# Swapping side chains on a minibinder for a Dyadobacter SRPBCC protein

The target is an SRPBCC domain-containing protein from an unclassified Dyadobacter, possibly a single domain of the full protein.

Target sequence: MEKKRIKKSITIDASKEKVWDVLMLDNYNSIWYACFSEGTVAVTDWQVGSKVIFKDGSENGLIGTVMINEPSKMLSVTYTGMLEGGKEDYESEAAKDFAGSEETYVLSENNNVTTLDISVDMGADYFDMMTEAWDHALVSIKELSENKN

Starting minibinder, 92 residues: SSANERSSIRVLVMIMYKAHAILKNPNLSDEEKLQKLKDLFRRYRDFFKRNRKIRMKAKKAVRKLRRIDPEIADKLEDFLDEFEAELEAESN

Structure prediction before any mutation:
């Protein structure tokens, strides 16, 4: 499937450390992950080279490898497969076609205002639908980051 | 309102990658492709039952498969109309 790259940027009135917590901690990211699929959590230790599984309550989701983890600076995941009903799939044609898709977050801060840049590979046919989902997710990340609690 | 609106985009994209792979499989007849596509959507029936907005997005996504195979895509869209009717009947 032909792939396109979603590139988005948002400014957030919070420190990069707070924004990073909203990206990485389960109590925060479970909220904005719901913009993509309700009930999704990340199962990972976030160490470079480790597997990450983004899975919902029906055990469906996406599997990747953590490629970059620079705290408060950069996170990058490269997808490797799919999860269907708890079964990991790296070998089907669908999983191989999806594999190699990248999802990258970059933070930069100036005067306690953080810019979050995202870069996400997506099948061209789903670009508009996923761009809309990312718009909602970025607003959610901003709201969570700007909340004092 | 947001409590009743469930997002399911990531799972739909996963399903559509699987649909694309079925359509492109050179070892399947057209009849086998259509049956496997129907079986794929039925495997995810609880997912589609929970979210009416995802059903509309799925129909739009299936229309894009016309670039690969317009006859199968049209038949799959007809199946989705029947499938949606089944899901609505179970919700009553």
């Amino acid at each position: 499937m032909e792939k396109k790259r979603i590139k988005k940027s948002i400014t957030i009135d919070a420190s990069k450390e707070k924004v990073w917590d909203v990206l990485m901690l389960d109590n925060y990211n479970s909220i904005w992950y719901a913009c993509f699929s309700e009930g999704t959590v990340a199962v990972t230790d976030w160490q470079v080279g480790s597997k990450v599984i983004f899975k919902d309550g029906s055990e469906n989701g996406l599997i990747g490898t953590v490629m970059i983890n620079e705290p408060s600076k950069m996170l990058s995941v490269t997808y490797t497969g799919m999860l269907e009903g708890g079964k990991e799939d790296y070998e089907s044609e669908a999983a191989k076609d999806f594999a190699g898709s990248e999802e990258t977050y970059v933070l930069s801060e100036n005067n306690n205002v953080t810019t979050l840049d995202i870069s996400v590979d997506m099948g061209a046919d789903y670009f508009d639908m996923m761009t809309e989902a990312w718009d909602h997710a970025l607003v959610s990340i901003k709201e969570l980051s700007e909340n004092k609690n | 309102s947001s409590a009743n609106e469930r997002s399911s985009i990531r799972v739909l994209v996963m399903i559509m990658y699987k649909a694309h792979a079925i359509l492109k499989n050179p070892n399947l007849s057209d009849e086998e492709k259509l049956q496997k596509l129907k079986d794929l959507f039925r495997r995810y029936r609880d997912f589609f039952k929970r979210n009416r907005k995802i059903r509309m997005k799925a129909k739009k996504a299936v229309r894009k498969l016309r670039r690969i195979d317009p006859e199968i895509a049209d038949k799959l869209e007809d199946f989705l109309d029947e499938f949606e009717a089944e899901l609505e009947a179970e919700s009553n």

The site combines a hydrophobic surface, including the target's Phe36, Met82, Phe98, Tyr126, Met129 and Met130, with acidic residues such as Glu84, Asp125 and Glu132. The binder's first helix lies across it, with side contacts from the second and third.

All structures and effects here come from computer predictions of the interface, not from measurements. Each step is compared with the reference, the best design so far. Swapped residues belong to the binder, and the partners they touch belong to the target.

## Step 1: S7A/K57Y

Ser7, just before the first helix, hydrogen-bonds to the backbone of Cys35 and Phe36. Lys57, in the third helix, lies against Met129 and forms a salt bridge with Glu132. The modelled interaction is essentially unchanged, so the starting design remains the reference. Ala7 keeps only a backbone bond to Glu38, while Tyr57 retains both partners, now hydrogen-bonding to Glu132. The swaps may be individually mild or may cancel.

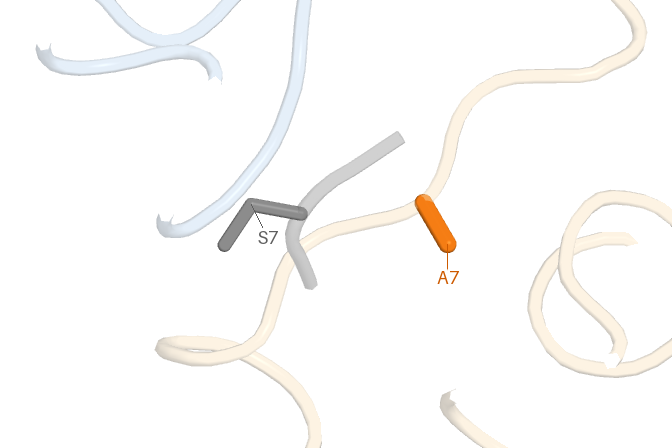
S7A, with the old binder laid onto the new pose, old side chain gray and new orange; target residues, blue in these close-ups, are too distant to appear. In every panel, a dashed line is a polar contact in that particular model; some don't hold up in repeat predictions, and the text doesn't count them.

## Step 2: V11H/M16I

In the first helix, Val11 makes a backbone hydrogen bond to Ser37, and Met16 rests on Tyr126. The variant ranks about level and is set aside. His11 reaches Asn60, whereas Ile16 only grazes the target, so added and lost packing may balance.

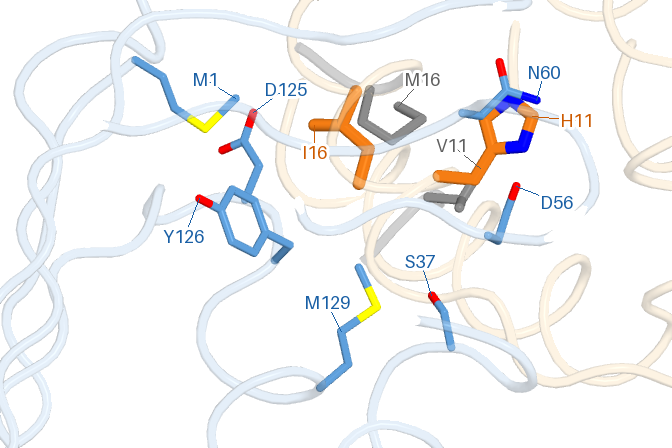
V11H/M16I, with target Ser37, Asn60, Tyr126 and Met129.

## Step 3: I9L/M14F

Ile9, at the start of the first helix, touches Met129 and Met130 and bonds to Phe36 backbone to backbone. Met14 leans on Met82. The modelled interaction gets weaker. Leu9 keeps the same partners and Phe14 adds Glu84, so the contacts do not explain the drop.

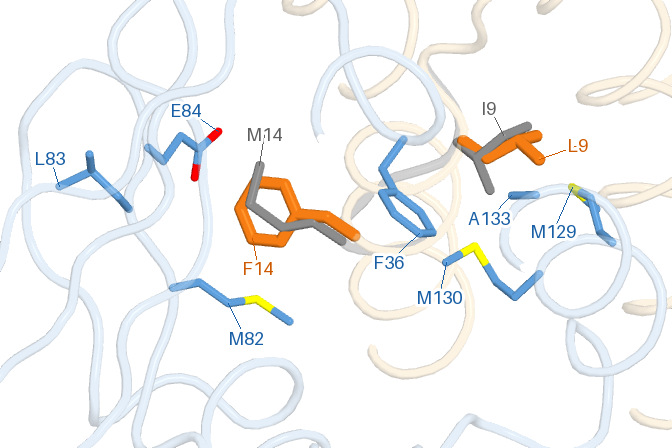
I9L/M14F, with target Phe36, Met82, Glu84, Met129 and Met130.

## Step 4: I9L/Y17Q

I9L now accompanies a swap at Tyr17, which nestles among Met1, Met82, Asp97, Phe98 and Tyr126 and hydrogen-bonds to the Gly123 backbone. This design ranks far lower, and its placement on the target becomes uncertain. Glutamine probably cannot fill the ring's largely hydrophobic pocket, though Leu9 may contribute.

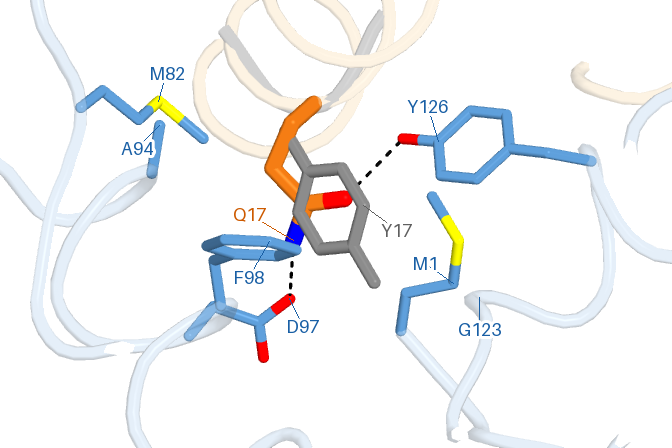
Y17Q, with target Met1, Met82, Phe98 and Tyr126.

## Step 5: V13K/K64S

Val13 sits against Met122, Tyr126 and Met130, while Lys64 in the third helix touches Asp125. The result is a weaker modelled interaction. Lys13 contacts Phe98 and Tyr126 but neither methionine, and Ser64 hydrogen-bonds to Asp125. Placing a charge among hydrophobic residues is a likely cost, as is removing one beside an acid.

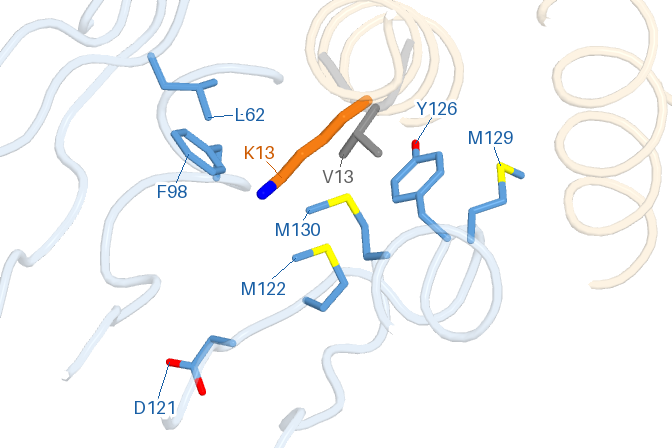
V13K, with target Phe98, Met122, Tyr126 and Met130.

## Step 6: I9V/L12A

Ile9 and Leu12, a turn apart, both cover Met129. With both shortened, the design ranks far lower. Each still reaches Met129 and Val9 adds Ala133, but the binder's Lys57 and Lys64 lose their acidic partners. Less bulk here may let the neighbouring helix settle differently.

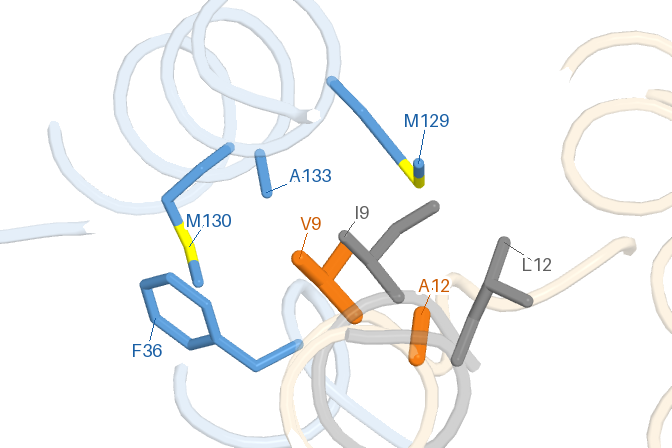
I9V/L12A, with target Phe36, Met129, Met130 and Ala133.

## Step 7: M14F/Y17K

Met14 and Tyr17 share Met82 as a partner, and the tyrosine also meets Phe98 and Tyr126. The modelled interaction gets much weaker, with no reliable binding arrangement predicted. A flexible, charged lysine is plausibly a poor substitute for the ring, although M14F also appeared in an earlier decline.

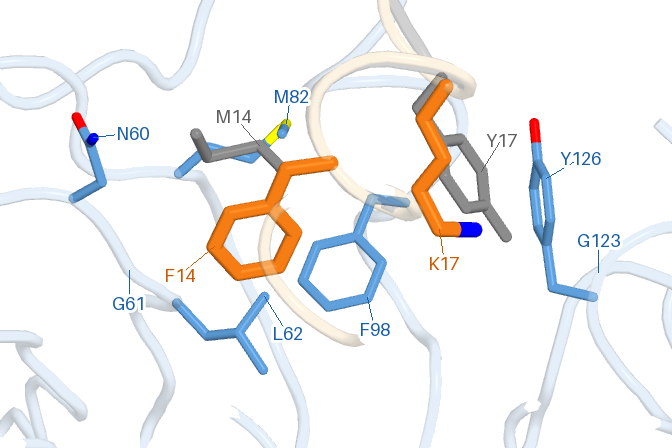
M14F/Y17K, with target Leu62, Met82, Phe98 and Tyr126.

## Step 8: H20P/Y44D

His20, late in the first helix, touches Met1. Tyr44, in the second, lies against Glu84 and hydrogen-bonds to it. The ranking falls sharply, and the complex cannot be modelled with confidence. Proline may disrupt the helix and aspartate may repel Glu84; either could be responsible.

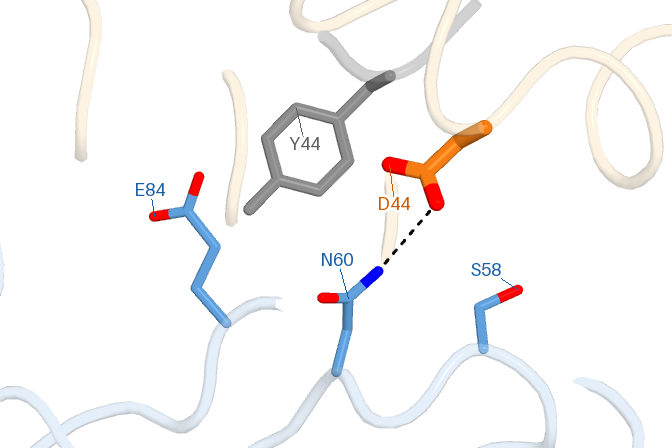
Y44D, with target Ser58, Asn60 and Glu84.

## Step 9: I9Q/R10H

Ile9 contacts Met129 and Met130, Arg10 contacts Phe36 and Leu62, and both bond to the Phe36 backbone. The ranking hardly moves, and the reference stays. Gln9 and His10 preserve all these contacts, with His10 adding Met130. Position 9 apparently tolerates a polar side chain, perhaps because its hydrogen bond comes from the main chain.

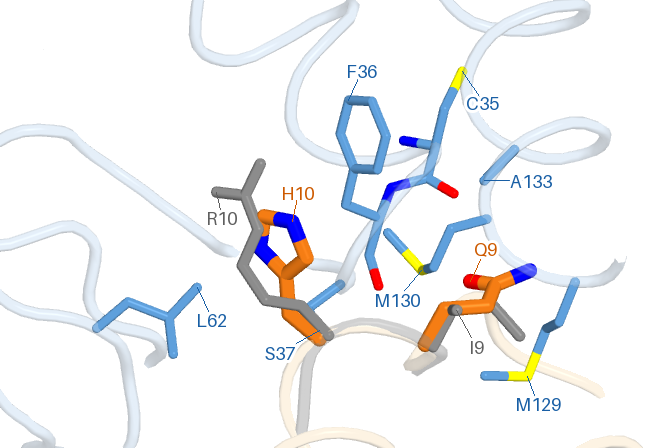
I9Q/R10H, with target Phe36, Leu62, Met129 and Met130.

## Step 10: V13M/Y44N

Val13 faces Met122, Tyr126 and Met130, and Tyr44 holds Glu84. The modelled interaction is about as strong as before, and neither swap is kept. Met13 trades Met122 for Leu62 and Phe98, while Asn44 has no consistent partner. Either Tyr44 is dispensable or the longer hydrophobic residue at 13 compensates.

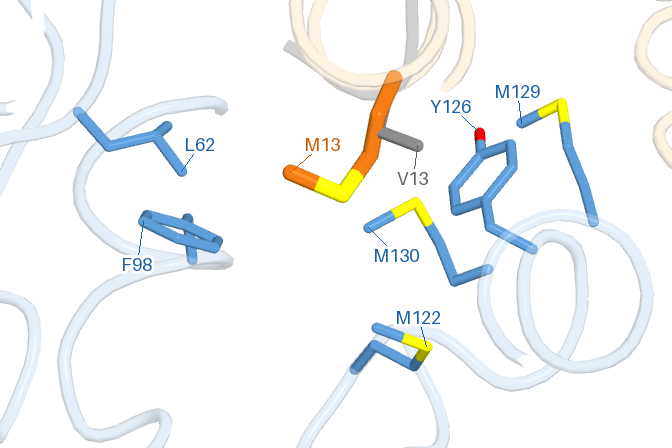
V13M, with target Leu62, Phe98, Tyr126 and Met130.

## Step 11: S8G/A61F

Ser8, in the leading loop, only brushes Phe36 and Ser37, and Ala61, in the third helix, scarcely reaches Tyr126. The pair ranks higher and becomes the reference. Phe61 now lies against Asp125. Gly8 adds no contact itself, but neighbouring binder Ile9 gains packing with Phe36 and a backbone bond to Ser37. The ring may fill a gap, and glycine may let the loop adjust; their shares cannot be separated.

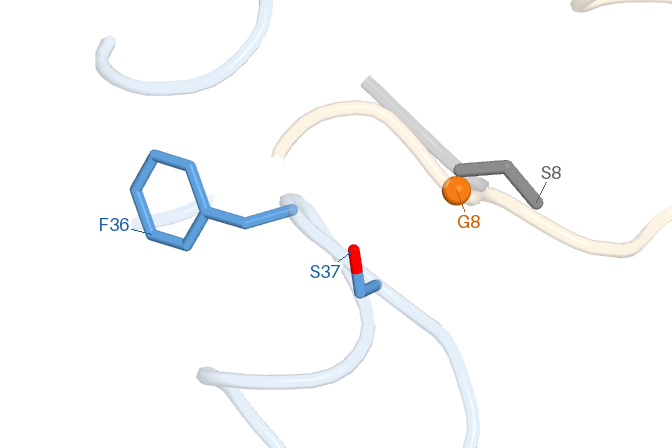
S8G, with target Phe36 and Ser37.

## Step 12: S7T/G8A

Ser7 hydrogen-bonds to the Cys35 and Phe36 backbone, which places the lightly touching Gly8 beside Phe36 and Ser37. A much weaker modelled interaction follows. Thr7 touches Cys35 and keeps the Glu38 backbone bond but loses the other two, and Ala8 remains marginal. Alanine also lost those bonds in step 1 without a net penalty, so the likelier problem is added bulk or stiffness in the loop.

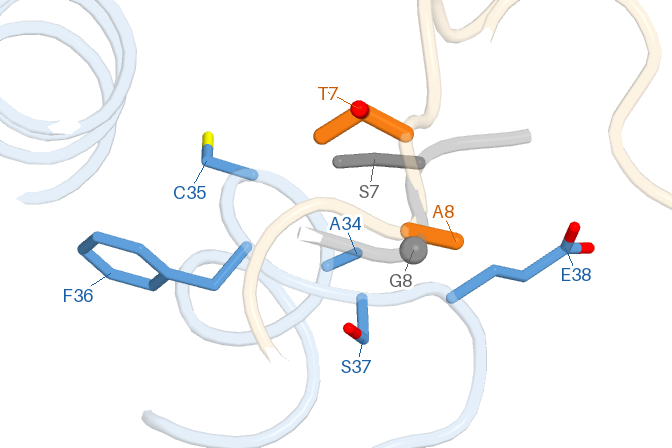
S7T/G8A, with target Cys35, Phe36, Ser37 and Glu38.

## Step 13: R10H/Y17V

In this reference, Arg10 touches Phe36, Phe54 and Leu62, while Tyr17 fills its pocket and hydrogen-bonds to Tyr126. The variant ranks far lower. His10 trades Phe54 for Met130, and Val17 keeps Met82, Ala94 and Tyr126 but loses Met1, Asp97 and Phe98. Since R10H was tolerated in step 9, the underfilled pocket is the likelier cause.

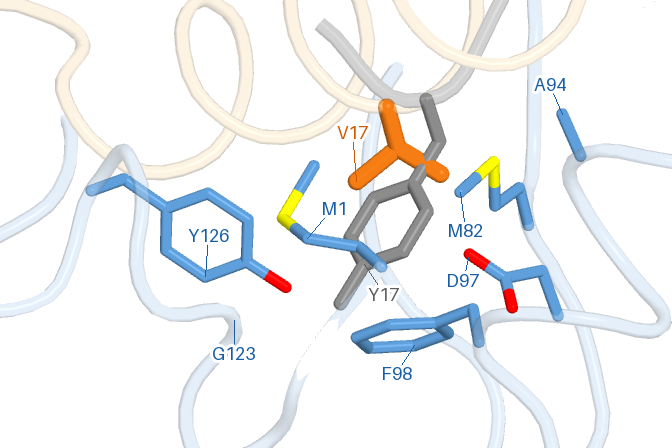
Y17V, with target Met1, Met82, Asp97, Phe98 and Tyr126.

## Step 14: N51R/K57Y

Asn51, in the loop before the third helix, has no regular partner. Lys57 touches Met129 and pairs with Glu132. The modelled interaction gets stronger, and both swaps enter the reference. Arg51 also stays off the target, Tyr57 packs against Met129 and hydrogen-bonds to Glu132, and binder Lys53 takes over the salt bridge. That division of labour may help, but K57Y brought no net gain in step 1, so Arg51 or the changed background may matter.

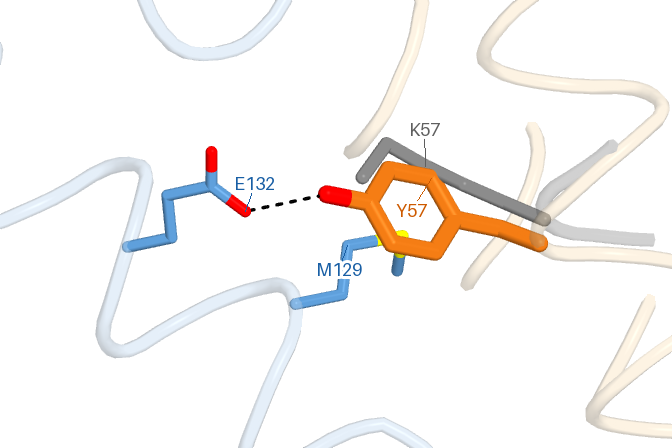
K57Y, with target Met129 and Glu132.

## Step 15: I9N/V11I

Ile9 touches Phe36, Met129 and Met130, while Val11 now only skims Ser37, Asp56 and Asn60. This design ranks higher and is carried forward as the reference. Asn9 gives up Met130 but keeps its Phe36 backbone bond. Ile11 reaches Asn60 and makes a backbone bond to Ser37, and binder Arg10 regains its own to Phe36. The helix's first turn may be better seated, though neither swap is tested alone.

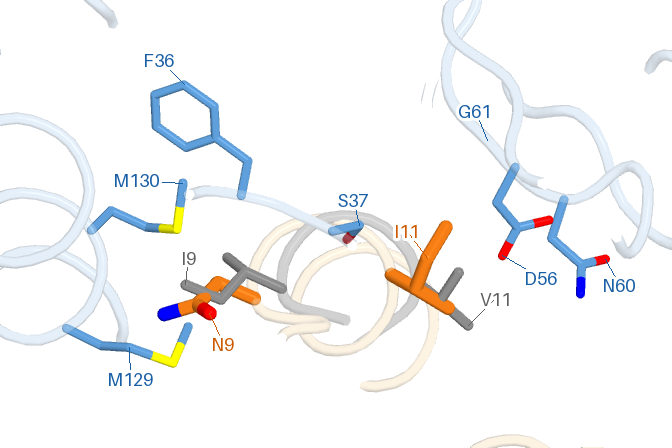
I9N/V11I, with target Phe36, Ser37, Asn60 and Met129.

## Step 16: N9H/Y17F

Asn9 contacts Phe36 and Met129, and Tyr17 sits among Met1, Met82, Asp97, Phe98 and Tyr126. The modelled interaction weakens. Phe17 keeps all those partners, and His9 adds Ala133 and a hydrogen bond to Glu132. Apart from binder Val13 leaving Met122, the contacts offer little explanation. The drop is milder than in the other steps that replace Tyr17, consistent with a preference for a ring.

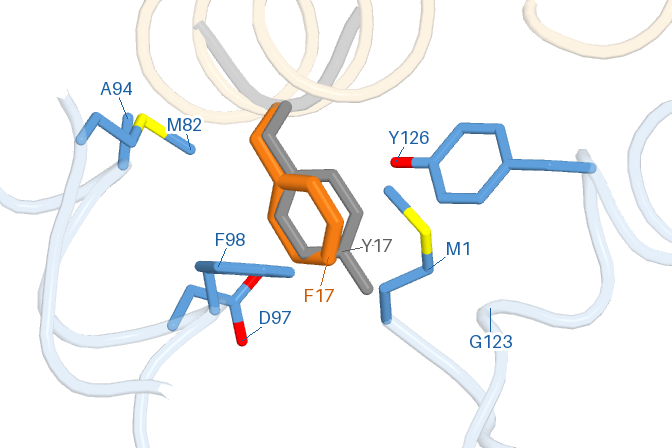
Y17F, with target Met1, Met82, Phe98 and Tyr126.

## Step 17: L12M/M16Q

Leu12 rests on Met129, and Met16, one turn along, on Tyr126. The design ranks far lower. Both replacements keep their partners, but binder Val13 loses Met122, Phe61 loses Met129 and Lys64 loses Asp125. A more flexible residue at 12 and a polar one at 16 may disturb how the first and third helices meet the target.

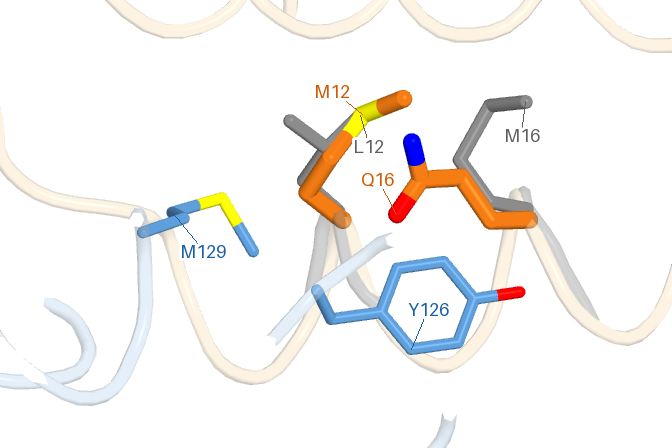
L12M/M16Q, with target Tyr126 and Met129.

## The final design

The best design is the reference from step 15, carrying S8G/I9N/V11I/N51R/K57Y/A61F. It ranks far higher than the start, and its interface is predicted with confidence.

Final sequence: SSANERSGNRILVMIMYKAHAILKNPNLSDEEKLQKLKDLFRRYRDFFKRRRKIRMYAKKFVRKLRRIDPEIADKLEDFLDEFEAELEAESN

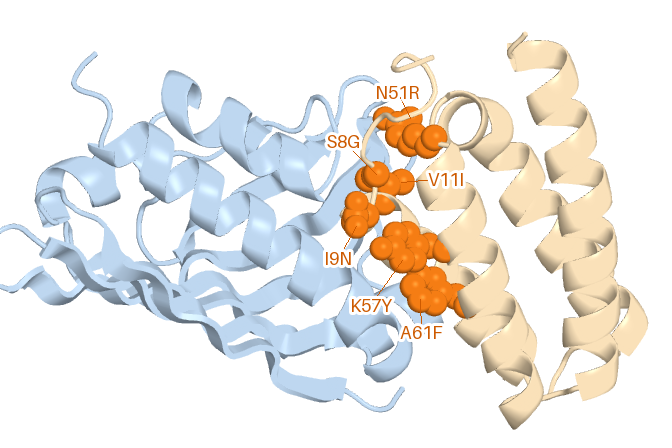
The final complex, target pale blue and binder pale orange, with side chains that differ from the start as orange spheres.

## What this target wants

Because the swaps came in pairs, single-position preferences are inferences. The predictions favor a first helix with tyrosine at 17, in the target's pocket around Met82, Phe98 and Tyr126. Nearby, they favor hydrophobic side chains: leucine at 12 against target Met129, valine or methionine at 13, and methionine at 14 and 16.

Binder positions 7 to 11 follow the target's backbone around Phe36 to Glu38, where the favored combination is Ser7, Gly8, Asn9, Arg10 and Ile11. In the third helix, the favored design has aromatic residues at 57 and 61, covering target Met129 and Tyr126. Basic binder residues line the rim: Lys18 and Arg43 pair with target Glu84, Lys53 with Glu132, and Arg67 with Asp125.

The predictions argue against replacing Tyr17, especially with a non-aromatic residue, and against a charge at 13, a swap of Leu12 or added bulk at 7 and 8. Proline within the first helix and an acid facing target Glu84 also look best avoided.